Variants of a minibinder against Brachyspira CinA

The surface that the binder covered on the competence damaged protein CinA from Brachyspira consisted of an exposed β-strand edge and the helices beside it. It offered backbone groups for strand pairing and a patch of aromatic and aliphatic side chains bordered by charged residues. No binding measurements entered this account, and all structures and effects were predicted.

Target sequence: MDRIKVKSQNVVKLLIEKKLKITSAESCTGGLFSSYITSVSGSSECFEGSFVTYSNRIKNKMIGVKEETLLKYGAVSEECVLEMAENSKKIMNSDISIAISGIAGPNGGTEDKPVGLVFVCIAAENYIKAYKNIFYGDRDNIRELSVLFALDLVENYIQNL

Starting binder, 63 residues: RNEIAMGVLIEYDKDEDGQPIITAYLYRLDENGSFVTFQEETYIGDDAQAQLDDLLEEFKALQ

Predicted complex (target, then binder):
Amino acid sequence: MDRIKVKSQNVVKLLIEKKLKITSAESCTGGLFSSYITSVSGSSECFEGSFVTYSNRIKNKMIGVKEETLLKYGAVSEECVLEMAENSKKIMNSDISIAISGIAGPNGGTEDKPVGLVFVCIAAENYIKAYKNIFYGDRDNIRELSVLFALDLVENYIQNL
Amino acid sequence: RNEIAMGVLIEYDKDEDGQPIITAYLYRLDENGSFVTFQEETYIGDDAQAQLDDLLEEFKALQ
């Protein structure tokens, strides 16, 4: 069984045991985080839905990321994922939200924002933190590592409650 | 052989005088899919970003 599936099973188990609800706002992962969560039997107890906000317009329209944030910092930024996580958590009335925004490649990178740059943010009750990563690998590797990193954040958050 | 890094976590901070502090955590995956730091580098001052860029190029070349 792949490591992402095993991690997902553990995270869903912990969420259900703690009676916690999770949502997400995904960009470069395109719904892959939500797909892994829902691949676990019983996940409807902790997951109702999530957002795939692939474009800037939809980040603004669907989950309220400010146009100023997108213009000034871009979608792949700490500032953007903080708003994605906070706003999606509020909209869904969840206990935890995961936001992911990055450059999976092979195109789209710059010297300042290279391919593999991915911000992941966790928002929970009285806690929010964004993580800046450079992941190595091809487009699929970067997307999968982003999901695995997010699952690891959720697991660590729950285990330290 | 050095373990192949799956990525780098980058943290930015400043000291009391406003000097940049950049910490890079190079991590791998363990058998359970958890991220484990195997190397940590801290760069301070005006050259910190250049030092980080050099580190990132070094580990990119090892892929």
């Amino acid at each position: 069984m792949d490591r992402i599936k095993v991690k997902s099973q553990n995270v869903v188990k912990l969420l259900i045991e703690k009676k916690l609800k999770i949502t997400s706002a995904e960009s470069c992962t395109g719904g892959l985080f939500s797909s892994y969560i829902t691949s676990v039997s019983g996940s409807s107890e902790c997951f109702e839905g999530s957002f795939v906000t692939y474009s800037n317009r939809i980040k603004n329209k669907m989950i309220g990321v400010k146009e100023e944030t997108l213009l000034k910092y871009g979608a792949v930024s700490e500032e953007c994922v903080l708003e994605m996580a906070e706003n999606s958590k509020k909209i869904m009335n969840s206990d935890i939200s995961i936001a992911i925004s990055g450059i999976a490649g092979p195109n789209g990178g710059t010297e300042d924002k290279p391919v593999g740059l991915v911000f992941v943010c966790i928002a929970a009750e009285n806690y929010i933190k964004a993580y800046k990563n450079i992941f190595y690998g091809d487009r699929d590797n970067i997307r999968e590592l982003s999901v695995l990193f997010a699952l690891d954040l959720v697991e660590n958050y729950i285990q330290n409650l | 052989r050095n373990e192949i890094a799956m990525g780098v976590l980058i943290e930015y901070d400043k000291d009391e005088d406003g000097q940049p502090i950049i910490t890079a955590y190079l991590y791998r995956l363990d058998e359970n899919g958890s991220f484990v730091t195997f190397q940590e580098e801290t760069y301070i001052g005006d050259d910190a970003q250049a030092q980080l860029d050099d580190l990132l190029e070094e580990f990119k070349a090892l892929q």

In the starting model, binder Met6, Val8 and Ile10, on the first strand, formed backbone hydrogen bonds with target Tyr136, Ile134 and Lys132, respectively. The binder's second and third strands reached target Phe135 and the nearby helices, while the end of its own helix lay against target Tyr136. Each mutant was built on and compared with the parent sequence, meaning the best design up to that point.

(1) Swapping binder leucine 56 to arginine decreased predicted affinity relative to the parent sequence. Leu56, in the helix, had only grazed target Ile134 and Tyr136. The arginine packed against target Ile134, as binder Ile10 now did, but binder Glu11 lost its salt bridge to target Lys129 and binder Phe59 lost its packing with target Tyr136. These losses may have outweighed the gains.

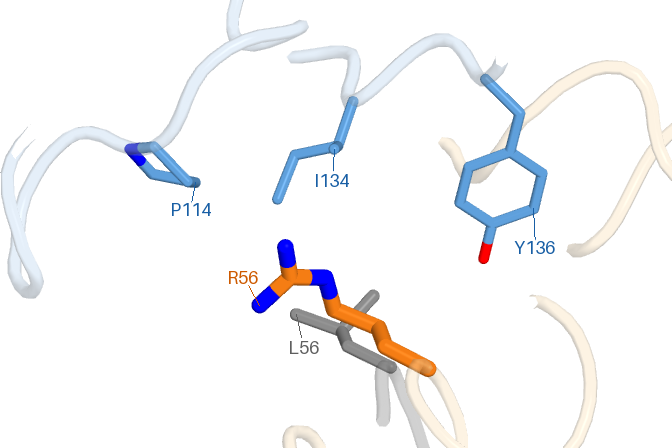
Binder leucine 56 to arginine, with the old side chain in gray, the new one in orange and target Pro114, Ile134 and Tyr136 in blue. Dashes in these pictures mark polar contacts in a single prediction; the description keeps to bonds found in a majority of the models.

(2) The mutant combining lysine 60 to tyrosine and glutamine 63 to leucine seemed, in the models, to bind less strongly than the parent sequence. Helix position 60 went from a marginal contact with target Tyr136 to resting against target Ile134. The terminal residue 63 stayed on target Tyr136 and also reached Ile134. This added packing did not explain the decline, and neither swap was tested alone.

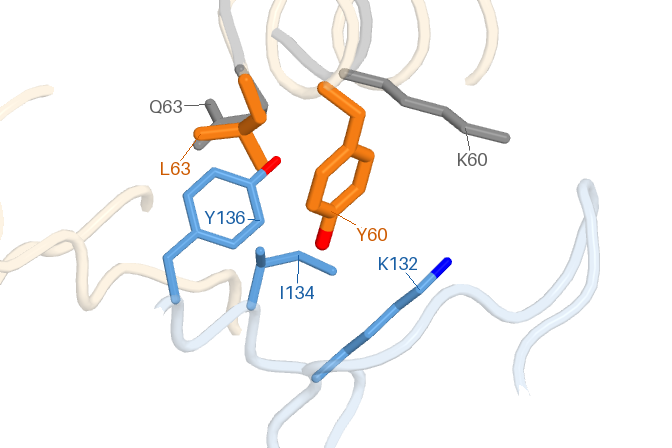
Lysine 60 to tyrosine and glutamine 63 to leucine near target Lys132, Ile134 and Tyr136, with the old binder overlaid on the new pose.

(3) Between the parent sequence and the glycine 7 to tyrosine mutant, the better predicted binder was the parent, by a wide margin. Gly7 sat in the binder's pairing strand, lightly touching target Ile134, Phe135 and Tyr136. With tyrosine there, the binder could not be placed reliably on the target. The ring was probably too bulky to let the strands meet.

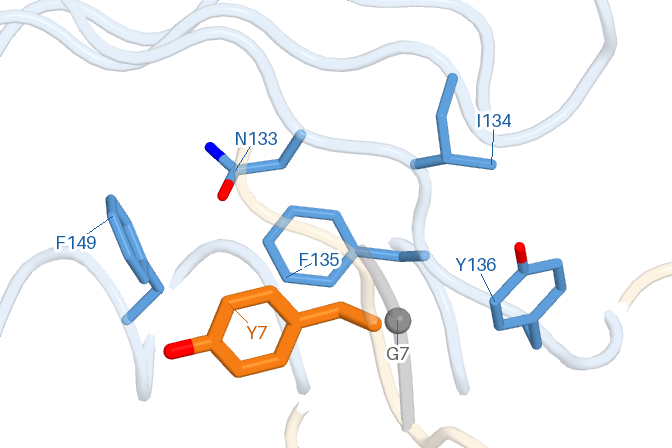
Glycine 7 to tyrosine, with target Asn133, Ile134, Phe135, Tyr136 and Phe149.

(4) With phenylalanine 35 swapped to tryptophan, the binder was predicted to bind far worse. From the third strand, Phe35 had nestled against target Phe135, Leu148, Phe149 and Asp152. Tryptophan kept most of these partners, exchanging Leu148 for Leu145. So modest a change hardly accounted for the loss, although the larger ring may have fitted the site poorly.

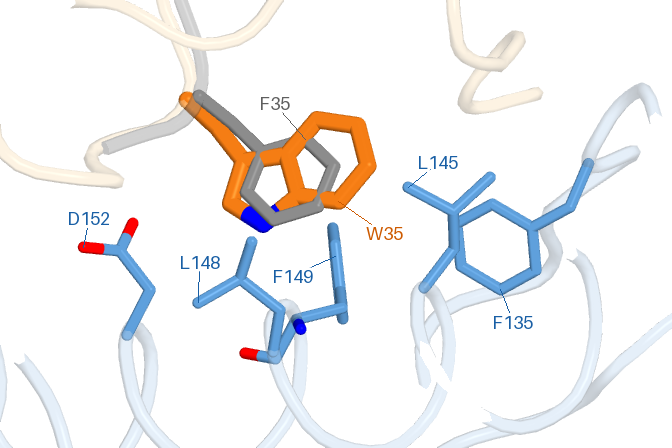
Phenylalanine 35 to tryptophan, with target Phe135, Leu145, Leu148, Phe149 and Asp152.

(5) For valine 8 to tyrosine, the direction of predicted binding was steeply downward. This first-strand position retained its backbone hydrogen bond with target Ile134, but its packing moved from target Tyr136 to Ile134. The compact, branched valine probably fitted beside the target's tyrosine ring in a way that a long aromatic side chain could not.

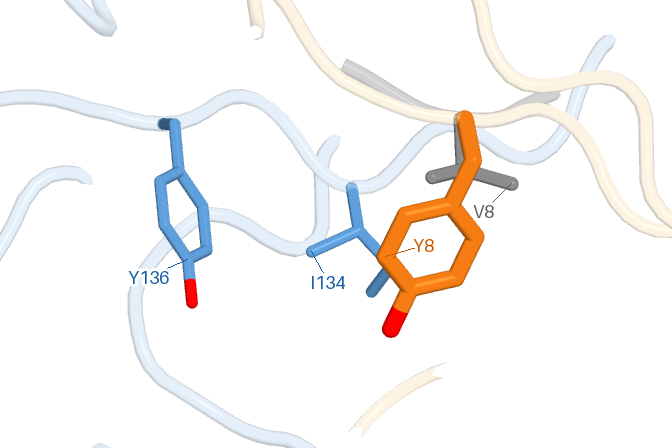
Valine 8 to tyrosine, beside target Ile134 and Tyr136.

(6) Swapping phenylalanine 35 to lysine greatly decreased computed affinity relative to the parent sequence. Lysine gave up the ring's packing and only brushed target Phe149 and Asp152. Binder Leu29 also traded its packing with target Arg3 for a backbone hydrogen bond. Together with the tryptophan mutant, this suggested that the largely nonpolar site favored both the hydrophobicity and the size of phenylalanine.

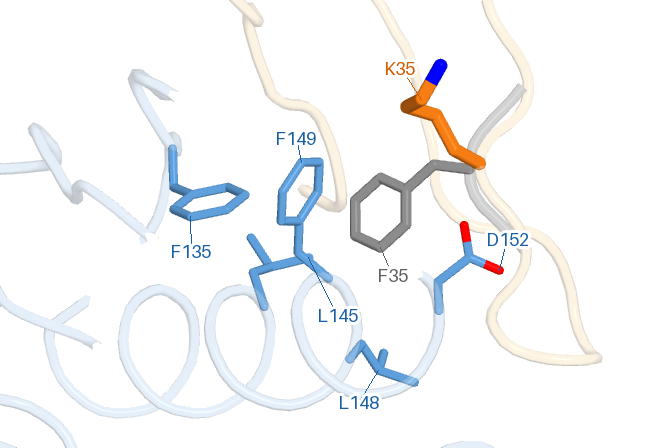
Phenylalanine 35 to lysine, with target Phe135, Leu145, Leu148, Phe149 and Asp152.

(7) The alanine 5 to glutamine mutant appeared, as modelled, to bind about as strongly as the parent sequence, which was retained. This loop residue left target Tyr136, hydrogen-bonded to target Arg3 and leaned on target Leu145. Binder Ile10 and Leu56 gained packing with target Ile134, while the salt bridge from binder Glu11 to target Lys129 disappeared. The gains and losses may have cancelled.

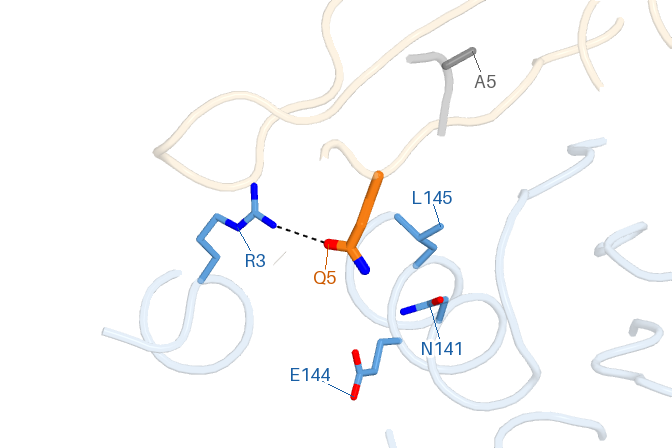
Alanine 5 to glutamine near target Arg3, Asn141, Glu144 and Leu145, with the old binder overlaid on the new pose.

(8) Of the parent sequence and the aspartate 30 to methionine mutant, the parent was predicted to be much the better binder. Asp30, on the second strand, had scarcely reached target Arg3. The methionine residue formed a backbone hydrogen bond with that arginine, but binder Ser34 lost its hydrogen bond to target Lys7. These contacts did not readily explain so large a drop.

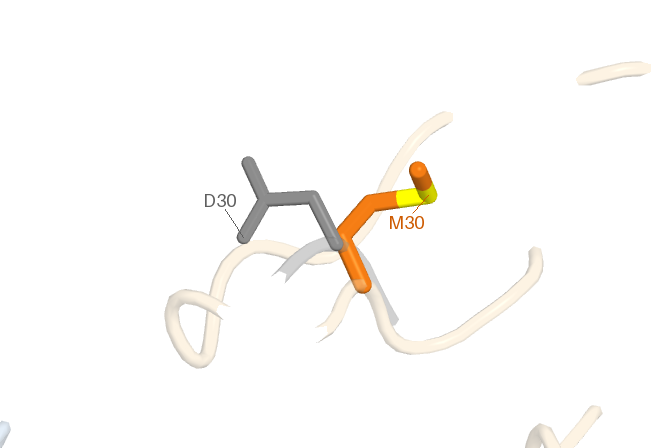
Aspartate 30 to methionine, with no target residue near enough to be drawn.

(9) With aspartate 30 swapped to proline, the binder was expected to bind far worse. Backbone hydrogen bonds to target Arg3 appeared at binder positions 29 and 30, so the contacts offered no explanation. Since both replacements were costly, aspartate may have served the binder's own fold, perhaps by stabilizing the turn between its second and third strands.

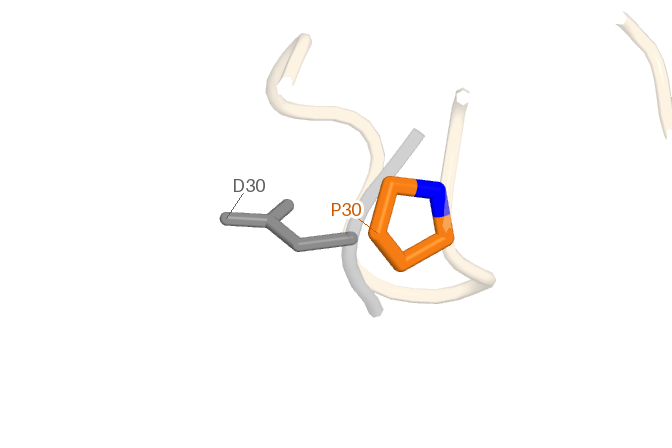
Aspartate 30 to proline, with no target residue close enough to appear.

(10) For glycine 7 to isoleucine together with isoleucine 10 to glutamine, predicted binding moved sharply downward. Both positions lay in the pairing strand, where Gly7 had skimmed target Ile134 to Tyr136 and Ile10 had paired and packed with target Lys132. No dependable model of the complex emerged. Crowding at position 7 would agree with the tyrosine mutant, but the effects of the two swaps could not be separated.

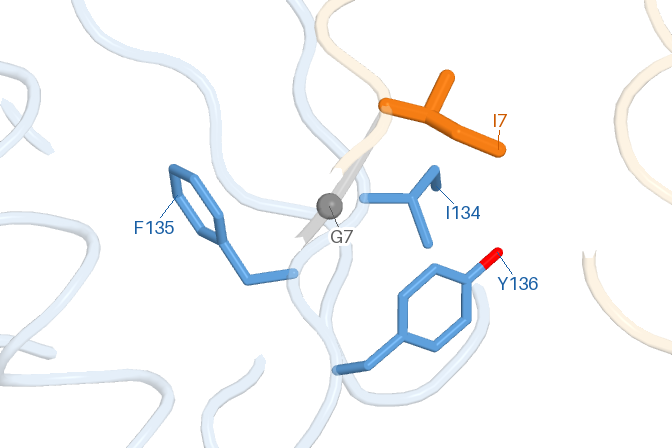
Glycine 7 to isoleucine, with target Ile134, Phe135 and Tyr136.

(11) Swapping leucine 9 to alanine lowered predicted affinity relative to the parent sequence. Leu9 had extended from the first strand to target Tyr131, whereas alanine made only glancing contact with target Lys132 and Asn133. A methyl group was presumably too short to cover the aromatic ring.

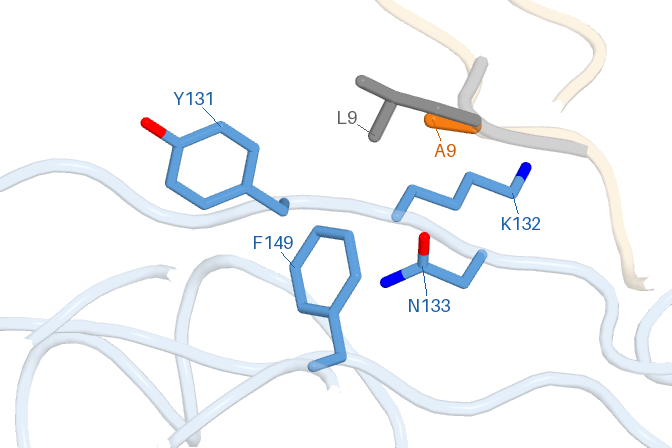
Leucine 9 to alanine, with target Tyr131, Lys132, Asn133 and Phe149.

(12) The leucine 29 to lysine mutant seemed, by prediction, to bind much less strongly than the parent sequence. Leu29, on the second strand, had lain against target Arg3 and Leu148, and lysine kept only the latter contact. A positive charge was probably ill suited to a nonpolar surface flanked by an arginine.

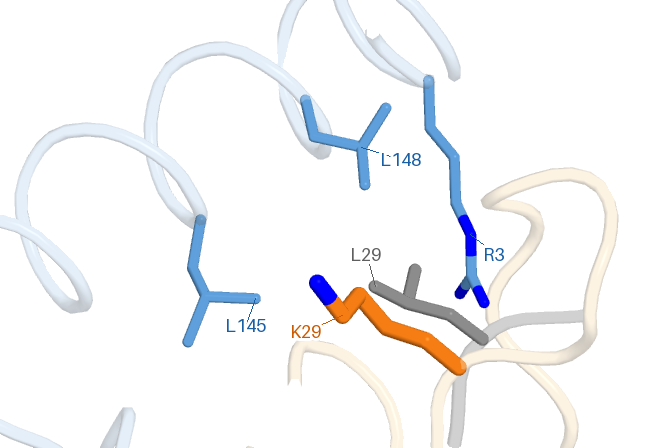
Leucine 29 to lysine, with target Arg3, Leu145 and Leu148.

(13) Between the parent sequence and the valine 8 to asparagine mutant, the parent was by far the better predicted binder. Backbone pairing with target Ile134 persisted, but a hydrogen bond replaced the packing against target Tyr136, and binder Glu11 lost its salt bridge to target Lys129. Both swaps at position 8 thus removed the packing with target Tyr136, suggesting that this nonpolar contact mattered. Valine's preference for β-strands may also have contributed.

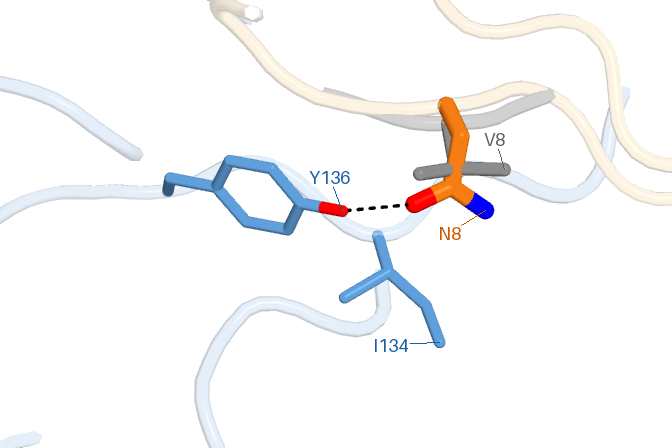
Valine 8 to asparagine, beside target Ile134 and Tyr136.

(14) With glycine 7 to serine and tyrosine 27 to glutamine in place, the binder was predicted to bind better, and this mutant became the parent sequence. Ser7 packed against target Phe135, which glycine had hardly touched. On the second strand, Gln27 gave up the tyrosine's packing with that ring and its hydrogen bond to target Asn133, and merely grazed target Phe149. Binder Phe35 exchanged target Asp152 for Leu145, and binder Leu56 settled against target Ile134. Serine may have taken over the contact with target Phe135 as the tyrosine vacated it, but neither swap could be credited alone.

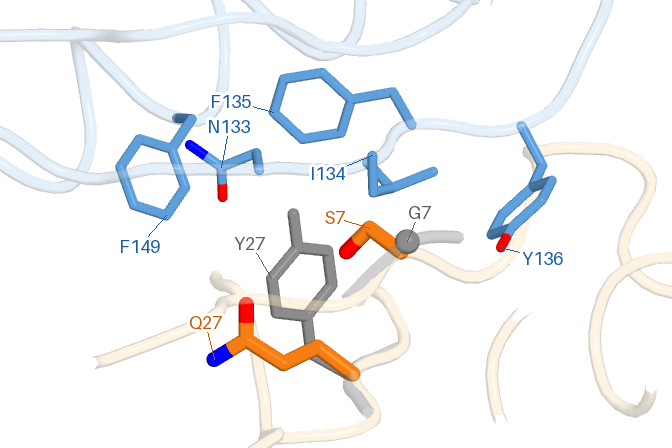
Glycine 7 to serine and tyrosine 27 to glutamine, with target Asn133, Ile134, Phe135, Tyr136 and Phe149.

(15) For glycine 33 to isoleucine with leucine 56 to phenylalanine, the direction of computed binding was downward. On the third strand, where glycine had made little contact, Ile33 packed against target Arg3, Val6 and Lys7 and formed a backbone hydrogen bond with the lysine. Phe56 stayed on target Ile134, as leucine had. Target Leu145 lost binder Leu29 and Phe35 but gained Met6, and binder Phe35 regained target Asp152. This rearrangement may have loosened the hydrophobic patch, though the responsible swap was not isolated.

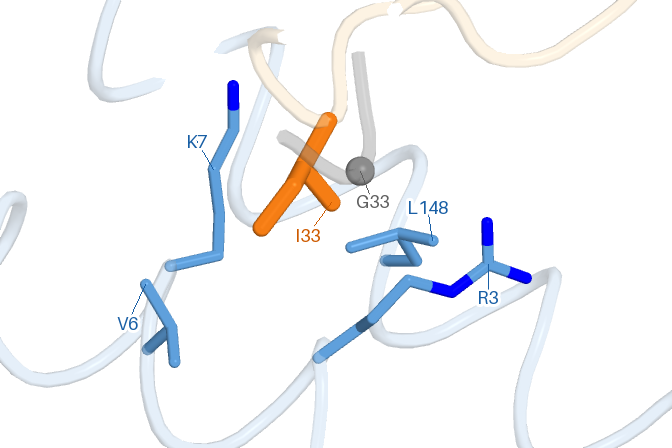
Glycine 33 to isoleucine, with target Arg3, Val6, Lys7 and Leu148.

(16) Swapping glutamate 3 to phenylalanine left predicted affinity roughly matched to the parent sequence, and the swap was not kept. Neither side chain at this binder loop position made lasting contact with the target, which probably explained the indifference. Binder Met6 gained packing with target Leu145 without evident benefit.

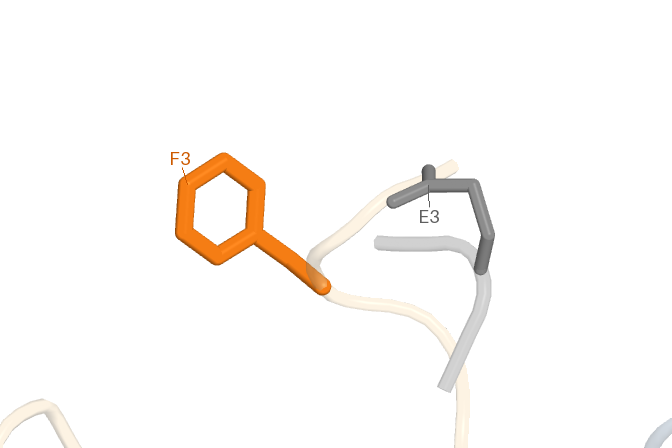
Glutamate 3 to phenylalanine, with the old binder overlaid on the new pose and no target residue near enough to be drawn.

(17) The mutant carrying leucine 29 to tyrosine and serine 34 to tyrosine seemed, in the models, to bind less strongly than the parent sequence. Position 29 kept target Leu148 but exchanged target Leu145 for Arg3. On the third strand, position 34 lost its hydrogen bond to target Lys7 and instead bonded to and packed against target Glu155. The rings may have suited these sites less well than the smaller residues, but their separate effects were unknown.

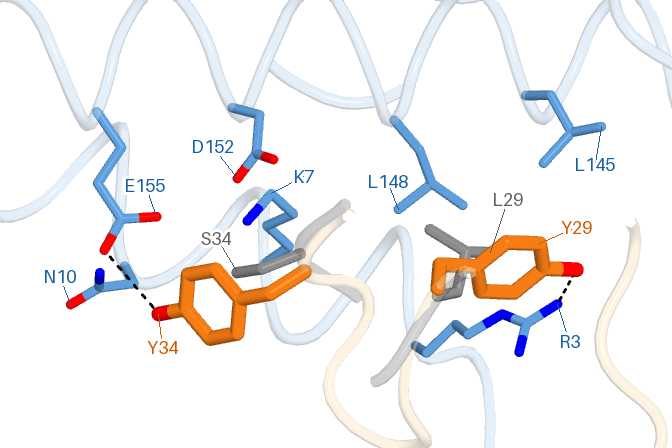
Leucine 29 to tyrosine and serine 34 to tyrosine, with target residues including Arg3, Lys7, Leu145, Leu148 and Glu155.

(18) Of the parent sequence and the serine 7 to alanine mutant, the better predicted binder was the mutant, which was carried forward. Both side chains rested against target Phe135, and binder Leu56 gained a backbone hydrogen bond to target Tyr136. Alanine probably filled the tight space beside the phenylalanine ring without the cost of burying a hydroxyl group.

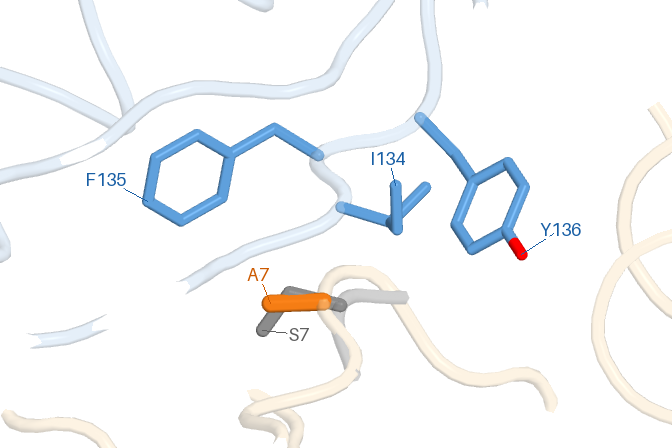
Serine 7 to alanine, with target Ile134, Phe135 and Tyr136.

(19) With phenylalanine 59 swapped to glutamate, the binder was expected to bind better, and the swap was kept. This helix position lay against target Tyr136 before and after, while binder Leu56 lost its backbone hydrogen bond to that residue. The contacts did not explain the gain. Glutamate may have suited a partly exposed position while still touching the ring with its methylene groups.

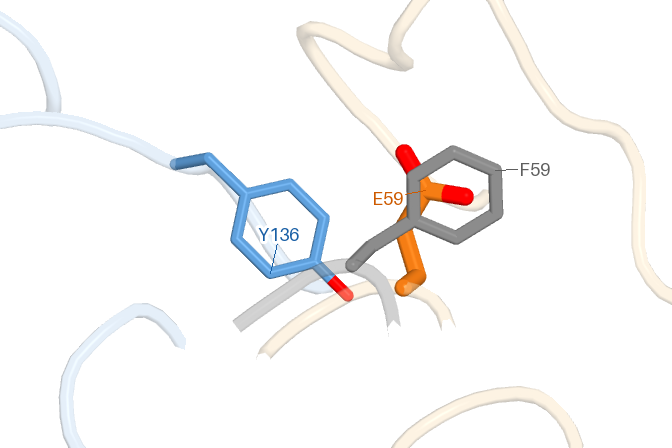
Phenylalanine 59 to glutamate, beside target Tyr136.

The best design overall was mutant 19, which differed from the start by glycine 7 to alanine, tyrosine 27 to glutamine and phenylalanine 59 to glutamate. It was predicted to bind far better than the starting binder, and its interface was modelled with confidence.

Final binder: RNEIAMAVLIEYDKDEDGQPIITAYLQRLDENGSFVTFQEETYIGDDAQAQLDDLLEEEKALQ

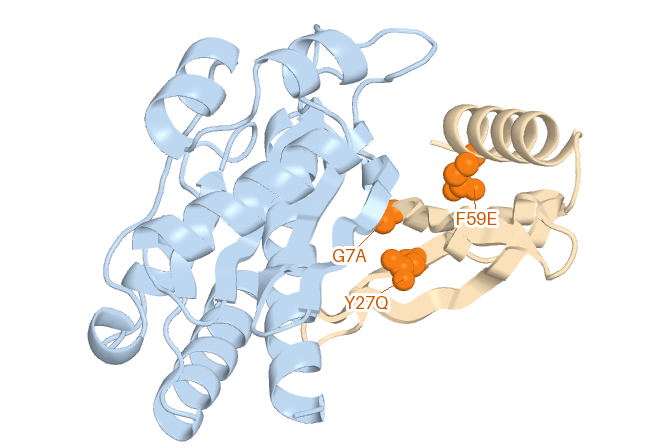
The whole final complex, with the target in pale blue, the binder in pale orange and the side chains that differ from the start as orange spheres.

The predictions favored a binder whose first strand paired, through positions 6, 8 and 10, with the backbone of target Tyr136, Ile134 and Lys132. Along that strand they preferred a small, nonpolar alanine at 7 against target Phe135, a compact valine at 8 against target Tyr136, and a leucine at 9 long enough to reach target Tyr131 and Phe149. Binder Leu29 and Phe35 together covered the hydrophobic patch of target Phe135, Leu145, Leu148 and Phe149.

Around this core, the best model retained polar links from binder Glu11, Tyr12 and Ser34 to target Lys129, Lys132 and Lys7, respectively, although none was tested alone. On the binder, aspartate was preferred at 30 and glutamate over phenylalanine at 59, while glutamine at 27 was favored only as part of a paired swap. The predictions argued against bulk at 7, a large or polar residue at 8, shortening at 9, lysine at 29 or 35, tryptophan at 35, methionine or proline at 30, and arginine at 56. Overall, they favored nonpolar side chains closely matched in size to their sites over larger ones that merely added contacts.